The target is a Legionella protein annotated as NIF system FeS cluster assembly NifU N-terminal domain-containing protein.

Target sequence: MIYNELVERCFFKPCHAGILDCSEPYTVHARAGYPGRSGHFDLYLQSDSGLIKKARFKAFGNPYLIAGLELLCEQVENSSLDGHPHFEHRELARRLDLPKNQQQLVFLIETGYLSAINHMKEKLGV

Starting nanobody, numbered sequentially like the target: QVQLQESGGGLVQPGGSLRLSCAASGTISEDSAMGWYRQAPGKERELVASIRNFGELYYAESVEGRFTISRDNVKNTLYLQMNSLKPEDTAMYYCRDYDRGSWGQGTQVTVSS

In silico complex, binder last:
């Protein structure tokens, strides 16, 4: 299967792959998915002064999952926490050019995203 | 443009092993994103295995546990060790250097009784 240029860039050269130290202030973690199925991942967010300053992920899955998480992290990094949750699953599926049998990946990504945003808002009392 | 040359293909029985090599004409760094693709007759080319930036590995589900990708930055060579080969692995195998946009010409692997 040949992936589009966006998926290939995000898959081969992700800028947001990694983890954050959750002992640092305003740093949260969420996990989504199951090992041995459509994939699983960890998502980390760190905020400062109402902004999401860092977003990182560690994923075990196909190129679509990894690219989707890279794009998510690109979008949320340096954005205002007040603007979340906001998740355009149809737009993400379109950008990745997801085949029919991969459409579930955007919902998996959304699950982790919503969990991480909720953890952040609870930590901040908002 | 970097030139990539695959070798090591051939005819092998089911359950057998082959090691593919992909020699690059230029230097491969730790940051180089490279991979192996394959194309069976009448099918689309598919990603089989890759080494991404930071050295992270990827394997397609169909080859997980049977194939191992590696590289030797001194020899500027990417490898694919293929074990427990199945007839479904029969394909032309291509090396790709993502950073340079380069493809090799391919090496044929045929798994047949």
């Amino acid at each position: 299967m040949i992936y589009n240029e966006l998926v290939e860039r995000c898959f081969f050269k992700p800028c947001h792959a990694g983890i954050l130290d959750c002992s640092e202030p305003y740093t949260v973690h969420a996990r989504a998915g199951y090992p041995g199925r459509s994939g699983h991942f960890d998502l980390y967010l760190q905020s400062d002064s109402g902004l999401i300053k860092k977003a990182r992920f560690k994923a075990f899955g196909n190129p679509y999952l990894i690219a989707g998480l890279e794009l998510l992290c690109e979008q949320v990094e340096n954005s205002s926490l007040d603007g979340h949750p906001h998740f355009e699953h149809r737009e993400l599926a379109r950008r990745l050019d997801l085949p029919k049998n991969q459409q579930q990946l955007v919902f998996l990504i959304e699950t982790g995203y919503l969990s991480a945003i909720n953890h952040m808002k609870e930590k901040l009392g908002v | 443009q970097v030139q990539l040359q695959e070798s090591g293909g051939g005819l092998v029985q089911p359950g057998g092993s082959l090691r593919l090599s992909c020699a690059a004409s230029g230097t491969i760094s730790e940051d180089s994103a490279m991979g192996w693709y394959r194309q069976a007759p009448g099918k689309e080319r598919e990603l089989v295995a890759s080494i991404r930036n930071f050295g992270e590995l990827y394997y397609a589900e169909s080859v997980e546990g049977r194939f191992t990708i590696s590289r030797d930055n001194v020899k500027n060579t990417l490898y694919l060790q293929m074990n427990s080969l199945k007839p479904e692995d029969t394909a032309m195998y291509y090396c790709r250097d993502y950073d340079r946009g380069s493809w090799g010409q391919g090496t044929q692997v045929t798994v047949s009784s």

All structures and binding outcomes here come from prediction, and none has been measured.

## Design 1: position 58

True or false: replacing Y with R at position 58, in CDR2, weakens the nanobody's binding.

Prediction: True, it becomes much weaker. The binder's Y58 rests against target F11, N62 and P63, whereas the variant cannot be placed with confidence. A long, charged side chain probably suits this largely nonpolar patch poorly. The starting design stays.

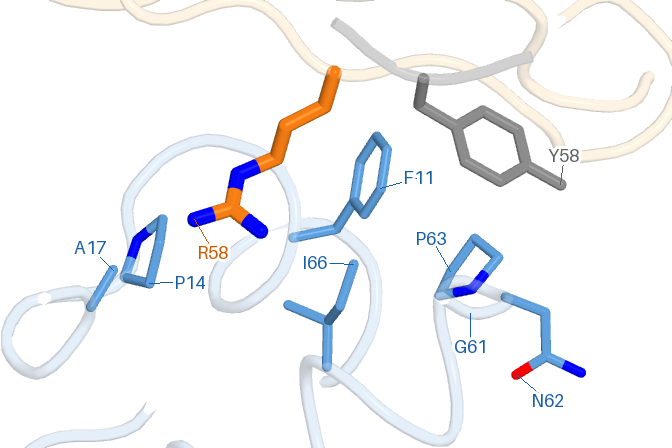
Y to R at position 58 near target F11, N62 and P63, with the old side chain gray, the new one orange and target residues blue. In every panel, a dashed line is a polar contact in that particular model; the text counts only contacts that most of the models share.

## Design 2: position 54

How does F to N at position 54, in CDR2, change binding?

Prediction: It boosts binding. The binder's F54 has no lasting contact, while N54 grazes target P14 and A17. A backbone hydrogen bond from binder D31 to target K13 is lost. Trading an idle hydrophobic ring for a small polar group may suit this edge of the interface. N54 is carried forward.

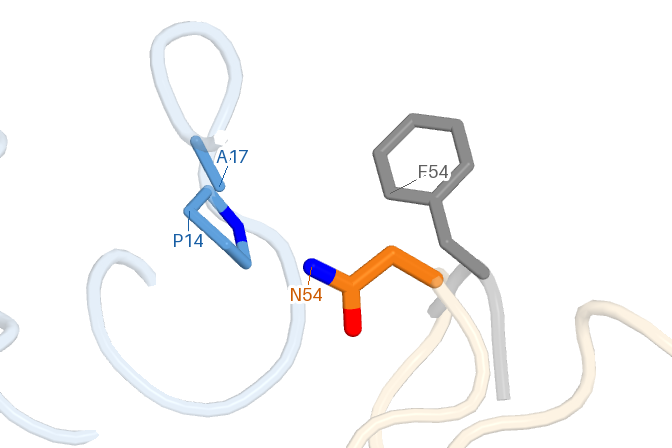
F to N at position 54, with target P14 and A17.

## Design 3: position 58

Does Y to F at position 58 strengthen binding?

Prediction: No, binding gets weaker. Either ring lies against target F11 and P63, and binder Y37 even gains a hydrogen bond to target E8. The replacement removes only a hydroxyl, and the contacts do not explain the loss. Y58 stays.

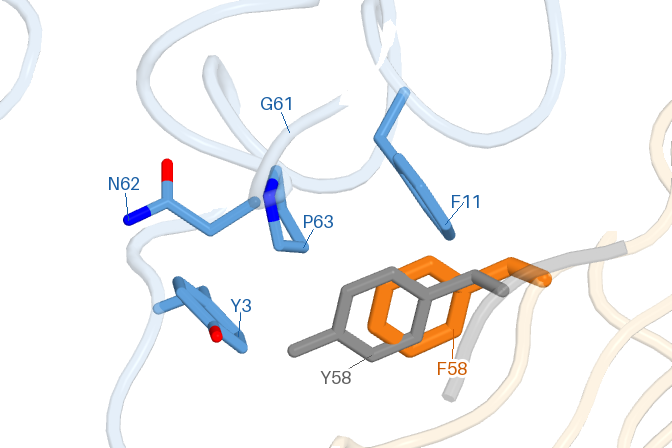
Y to F at position 58, with target F11, G61, N62 and P63.

## Design 4: position 98

Would Y to F at position 98, in CDR3, bind less well than the best design so far?

Prediction: Yes, less well. The binder's Y98 sits against target E8, F12 and K13 and hydrogen-bonds to the backbone of R9. F98 touches all these residues but lacks the bond, suggesting that the hydroxyl matters. New framework contacts with target M1 and E8 do not compensate, and Y98 stays.

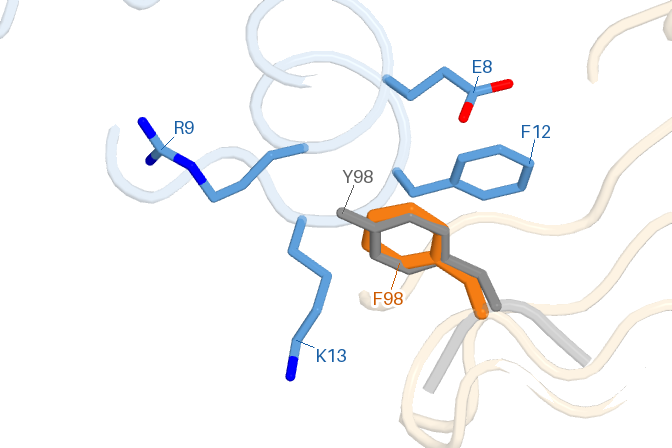
Y to F at position 98, with target E8, R9, F12 and K13.

## Design 5: position 99

What is the binding outcome of D to E at position 99, in CDR3?

Prediction: Impaired binding. Both acids form a salt bridge with target K13. E99 also leans against that lysine, and binder L47 gains contact with target F12, so no lost contact accounts for the result. The shorter acid may simply fit better, and D99 stays.

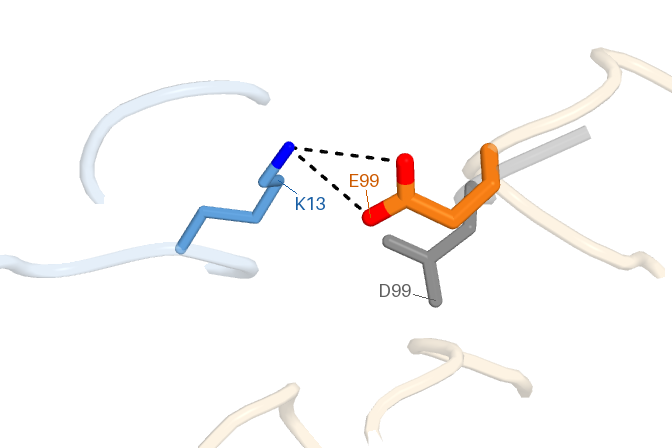
D to E at position 99, with target K13.

## Design 6: position 53

True or false: N to F at position 53, in CDR2, makes a weaker binder.

Prediction: True, it becomes weaker. The binder's N53 touches target K13 and forms a backbone-to-backbone hydrogen bond with F12. F53 touches K13 and P14 but loses that bond, perhaps because its bulk shifts the loop. Although binder R52 gains contacts with target F11 and I66, the replacement is dropped.

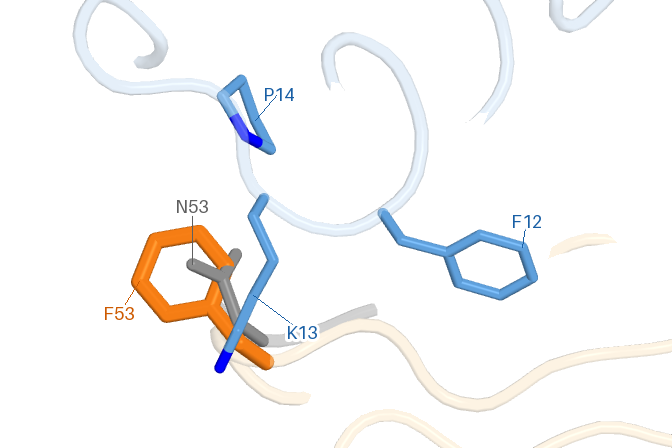
N to F at position 53, with target F12, K13 and P14.

## Design 7: positions 50, 52 and 53

How do S to E at position 50, R to K at position 52 and N to R at position 53 together change binding?

Prediction: They erode it severely. The original CDR2 residues cover target F11, F12 and K13, but the variant has no reliable placement. New charges beside aromatic rings and a lysine may be unwelcome, though no single replacement can be blamed. None is kept.

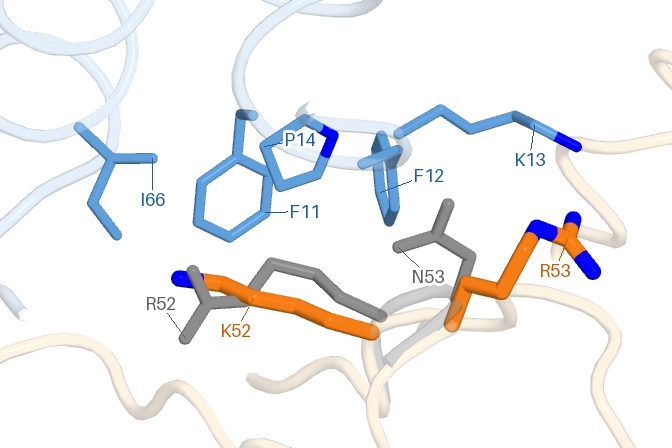
N to R at position 53 and R to K at position 52, laid onto the earlier design's pose, with target F11, F12, K13 and P14.

## Design 8: position 52

Does R to N at position 52 strengthen binding?

Prediction: Yes, it strengthens binding. The binder's R52 lies against target F11 and F12, whereas N52 meets F12 and P14. A compact, neutral side chain plausibly fits these nonpolar rings better than a long, charged one. N52 joins N54 in the best design so far.

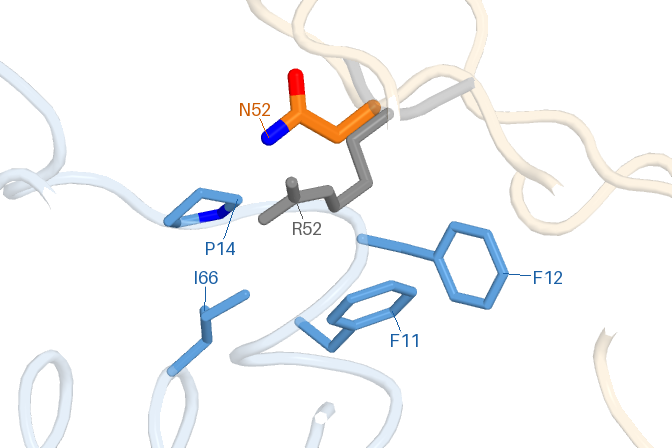
R to N at position 52, with target F11, F12 and P14.

## Design 9: position 58

Would Y to N at position 58 bind less well than the best design so far?

Prediction: No, about as well. The binder's N58 keeps contact with target F11, gives up P63 and hydrogen-bonds to the backbone of G61. Binder S50 also reaches F11. These gains seem to offset the missing ring, and Y58 stays.

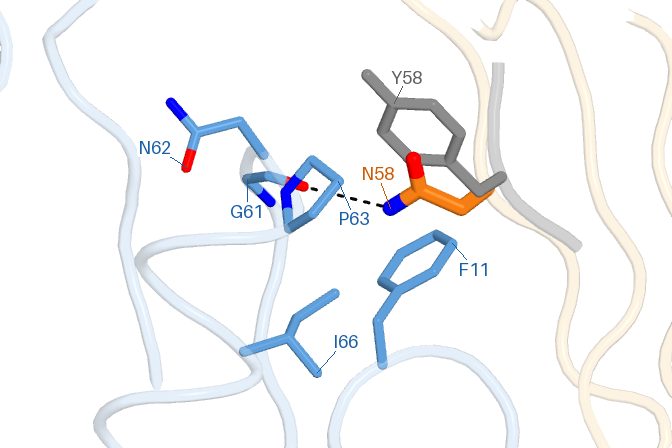
Y to N at position 58, with target F11, G61 and P63.

## Design 10: positions 52, 53 and 99

Characterise the outcome of N to L at position 52, N to D at position 53 and D to E at position 99.

Prediction: Greatly impaired binding. The original residues engage target F12, K13 and P14, while the variant finds no dependable binding position. E99 was unfavorable alone in design 5, but the shares of blame here are unknown. All are dropped.

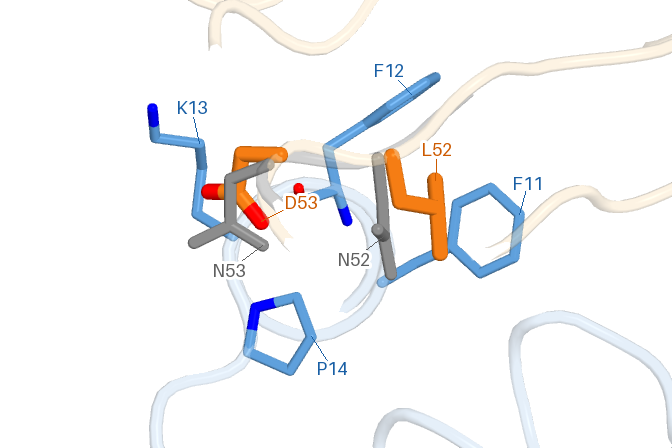
N to D at position 53 and N to L at position 52, laid onto the earlier design's pose, with target F12, K13 and P14.

## Design 11: positions 33, 52 and 58

True or false: A to Y at position 33, N to L at position 52 and Y to T at position 58 together weaken binding.

Prediction: True, by a wide margin. Binder A33, in CDR1, and N52 both touch target F12, while Y58 covers F11 and P63. The variant's placement is uncertain. Crowding around F12 is one possible cause, though untested separately. None is kept.

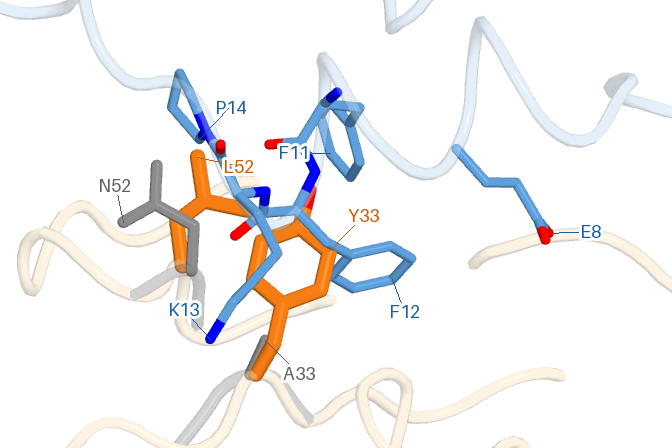
A to Y at position 33 and N to L at position 52, laid onto the earlier design's pose, with target F11, F12 and P14.

## Design 12: positions 53, 98 and 99

What do N to Y at position 53, Y to I at position 98 and D to S at position 99 do to binding?

Prediction: They erode it sharply, and no trustworthy complex emerges. I98 lacks the hydroxyl that could bond to target R9, S99 cannot form a salt bridge with K13, and Y53 adds bulk near F12. Any of these could contribute, and all are dropped.

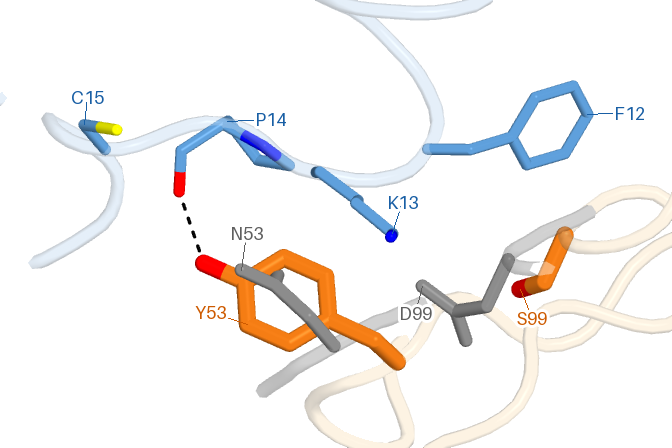
N to Y at position 53 and D to S at position 99, with target F12, K13 and P14.

## Design 13: position 98

Does Y to W at position 98 strengthen binding?

Prediction: No, binding gets weaker. The binder's W98 still lies against target E8, R9, F12 and K13, but the hydrogen bond to the R9 backbone disappears. As with F98, an aromatic ring alone appears insufficient. Y98 stays.

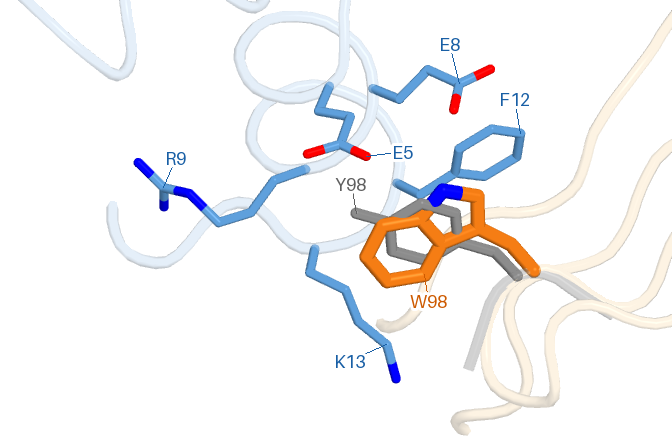
Y to W at position 98, with target E8, R9, F12 and K13.

## Design 14: position 32

Would S to A at position 32, in CDR1, bind less well than the best design so far?

Prediction: No, about as well. Neither residue makes a persistent contact with the target, which probably explains the tolerance, and binder D99 merely settles against target K13. S32 stays.

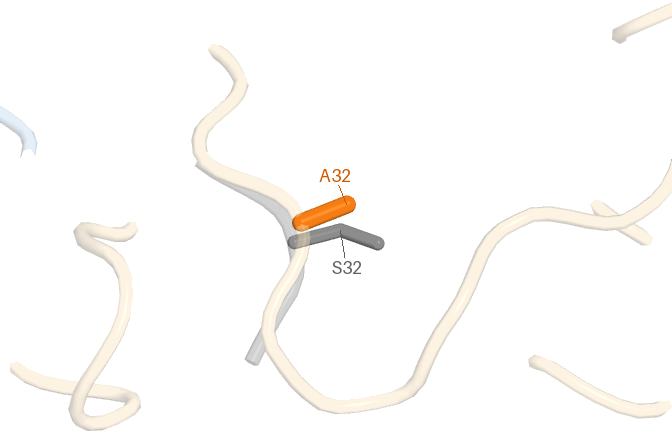
S to A at position 32, with no target residue close enough to be drawn.

## Design 15: position 31

Characterise the outcome of D to N at position 31, in CDR1.

Prediction: Essentially unchanged binding. The binder's D31 only brushes target K13, and N31 loses even that. The negative charge seems to contribute little here. D31 stays.

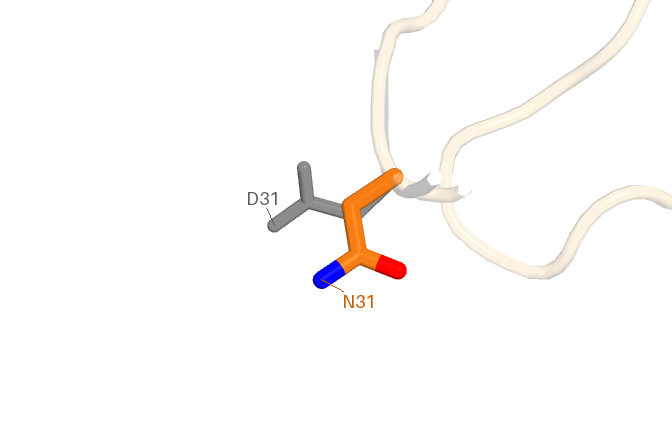
D to N at position 31, with no target residue close enough to be drawn.

## Design 16: positions 31, 53 and 58

True or false: D to N at position 31, N to S at position 53 and Y to N at position 58 together make a weaker binder.

Prediction: False, it becomes stronger. The binder's S53 keeps the backbone pairing with target F12 and the contact with K13, and adds another hydrogen bond to the F12 backbone. N58 again trades target P63 for a bond to G61, binder S50 reaches F11, and N31, like D31, skims K13.

N31 and N58 each changed little alone, which hints at S53, whose short hydroxyl side chain suits bonding to a nearby backbone. It is never tested alone, however, so the credit belongs to the combination. All three are carried forward.

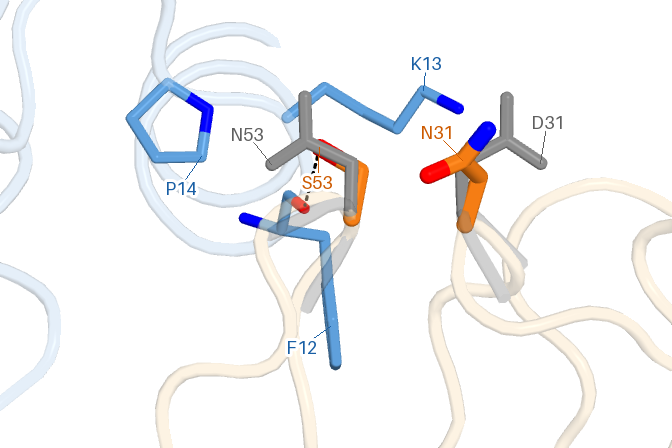
N to S at position 53 and D to N at position 31, with target F12, K13 and P14.

## Design 17: position 56

How does E to Q at position 56, in CDR2, change binding?

Prediction: It erodes binding. Both residues make only glancing contact with target P14, A17 and G18. The replacement removes a charge while preserving shape, but the contacts do not reveal why that matters. E56 stays.

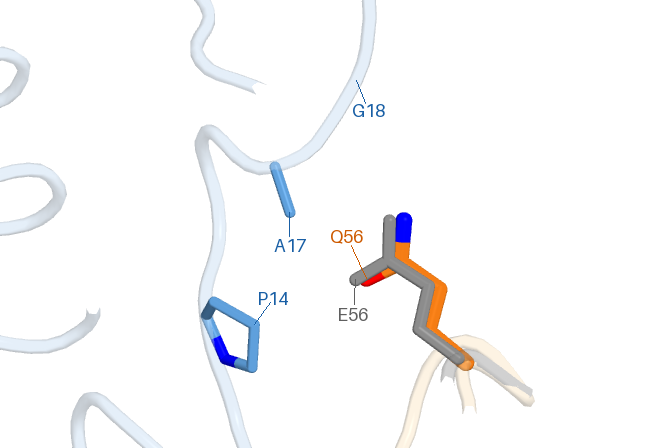
E to Q at position 56, with target P14, A17 and G18.

## Design 18: positions 56, 58 and 96

Do E to D at position 56, N to S at position 58 and R to K at position 96 together strengthen binding?

Prediction: No, binding gets far weaker. The binder's D56 now meets target I66, and S58 touches F11 and P63 without bonding to G61. In CDR3, K96 loses the salt bridge that R96 makes with target E8, despite keeping its charge. Binder L47 gains contact with F12. The lost polar links may explain the decline, though their effects cannot be separated. None is kept.

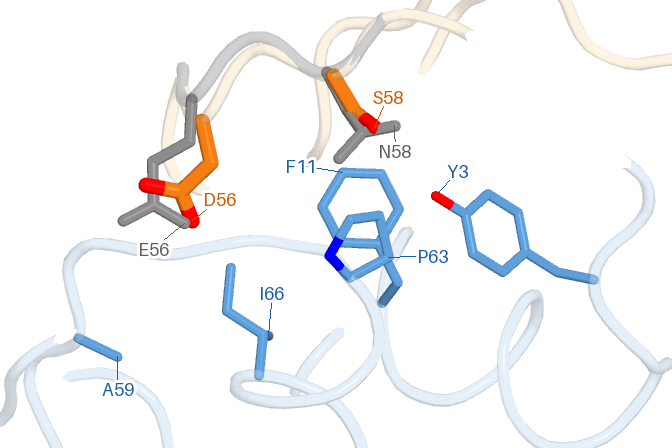
N to S at position 58 and E to D at position 56, with the old binder laid onto the new pose, near target F11, P63 and I66.

## Design 19: position 30

Would E to S at position 30, in CDR1, bind less well than the best design so far?

Prediction: No, about as well. Neither side chain holds a contact with the target, so size and charge probably matter little here. E30 stays.

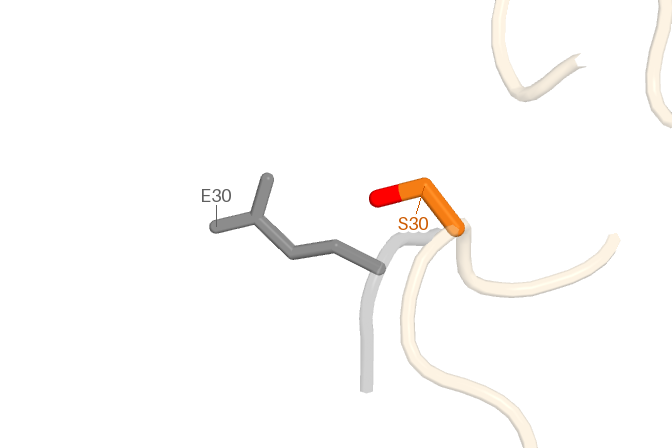
E to S at position 30, with the old binder laid onto the new pose and no target residue close enough to be drawn.

## What the predictions favor

The best overall is design 16, which carries N31, N52, S53, N54 and N58. Its interface is modelled with confidence, and it is predicted to bind far better than the starting nanobody.

Final sequence: QVQLQESGGGLVQPGGSLRLSCAASGTISENSAMGWYRQAPGKERELVASINSNGELNYAESVEGRFTISRDNVKNTLYLQMNSLKPEDTAMYYCRDYDRGSWGQGTQVTVSS

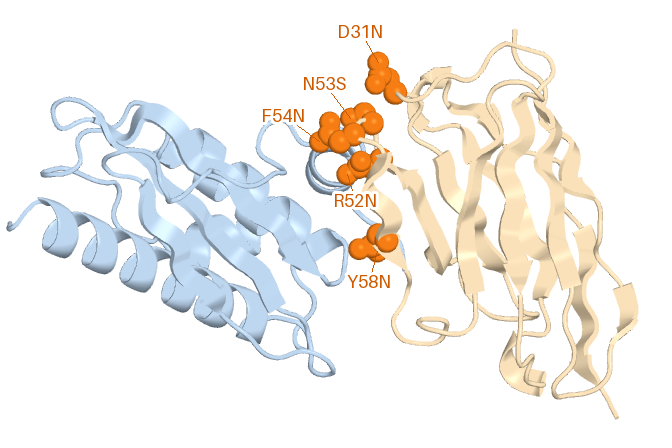
The final complex, with the target pale blue, the binder pale orange and side chains that differ from the start as orange spheres.

The interface centers on target F11, F12, K13 and P14. The predictions favor compact, uncharged binder residues here: A33, S50 and N52 against F12, with S53 and N54 bonding to the backbones of F12 and P14. Position 58 accepts Y or N beside target F11. In the framework, L47 also covers F11, and R45 pairs its backbone with target M1.

In CDR3, they favor Y98 for its ring and its bond to the target's R9 backbone, flanked by salt bridges from R96 to target E8 and from D99 to target K13. E56 is also worth keeping, for unclear reasons, while positions 30 to 32 tolerate the modest changes tried.

The predictions argue against R or F at binder position 58, a bulky ring at 53 and a return to R52 or F54. They also warn against assuming that similar residues are interchangeable: F or W at 98, E at 99 and Q at 56 each weaken predicted binding.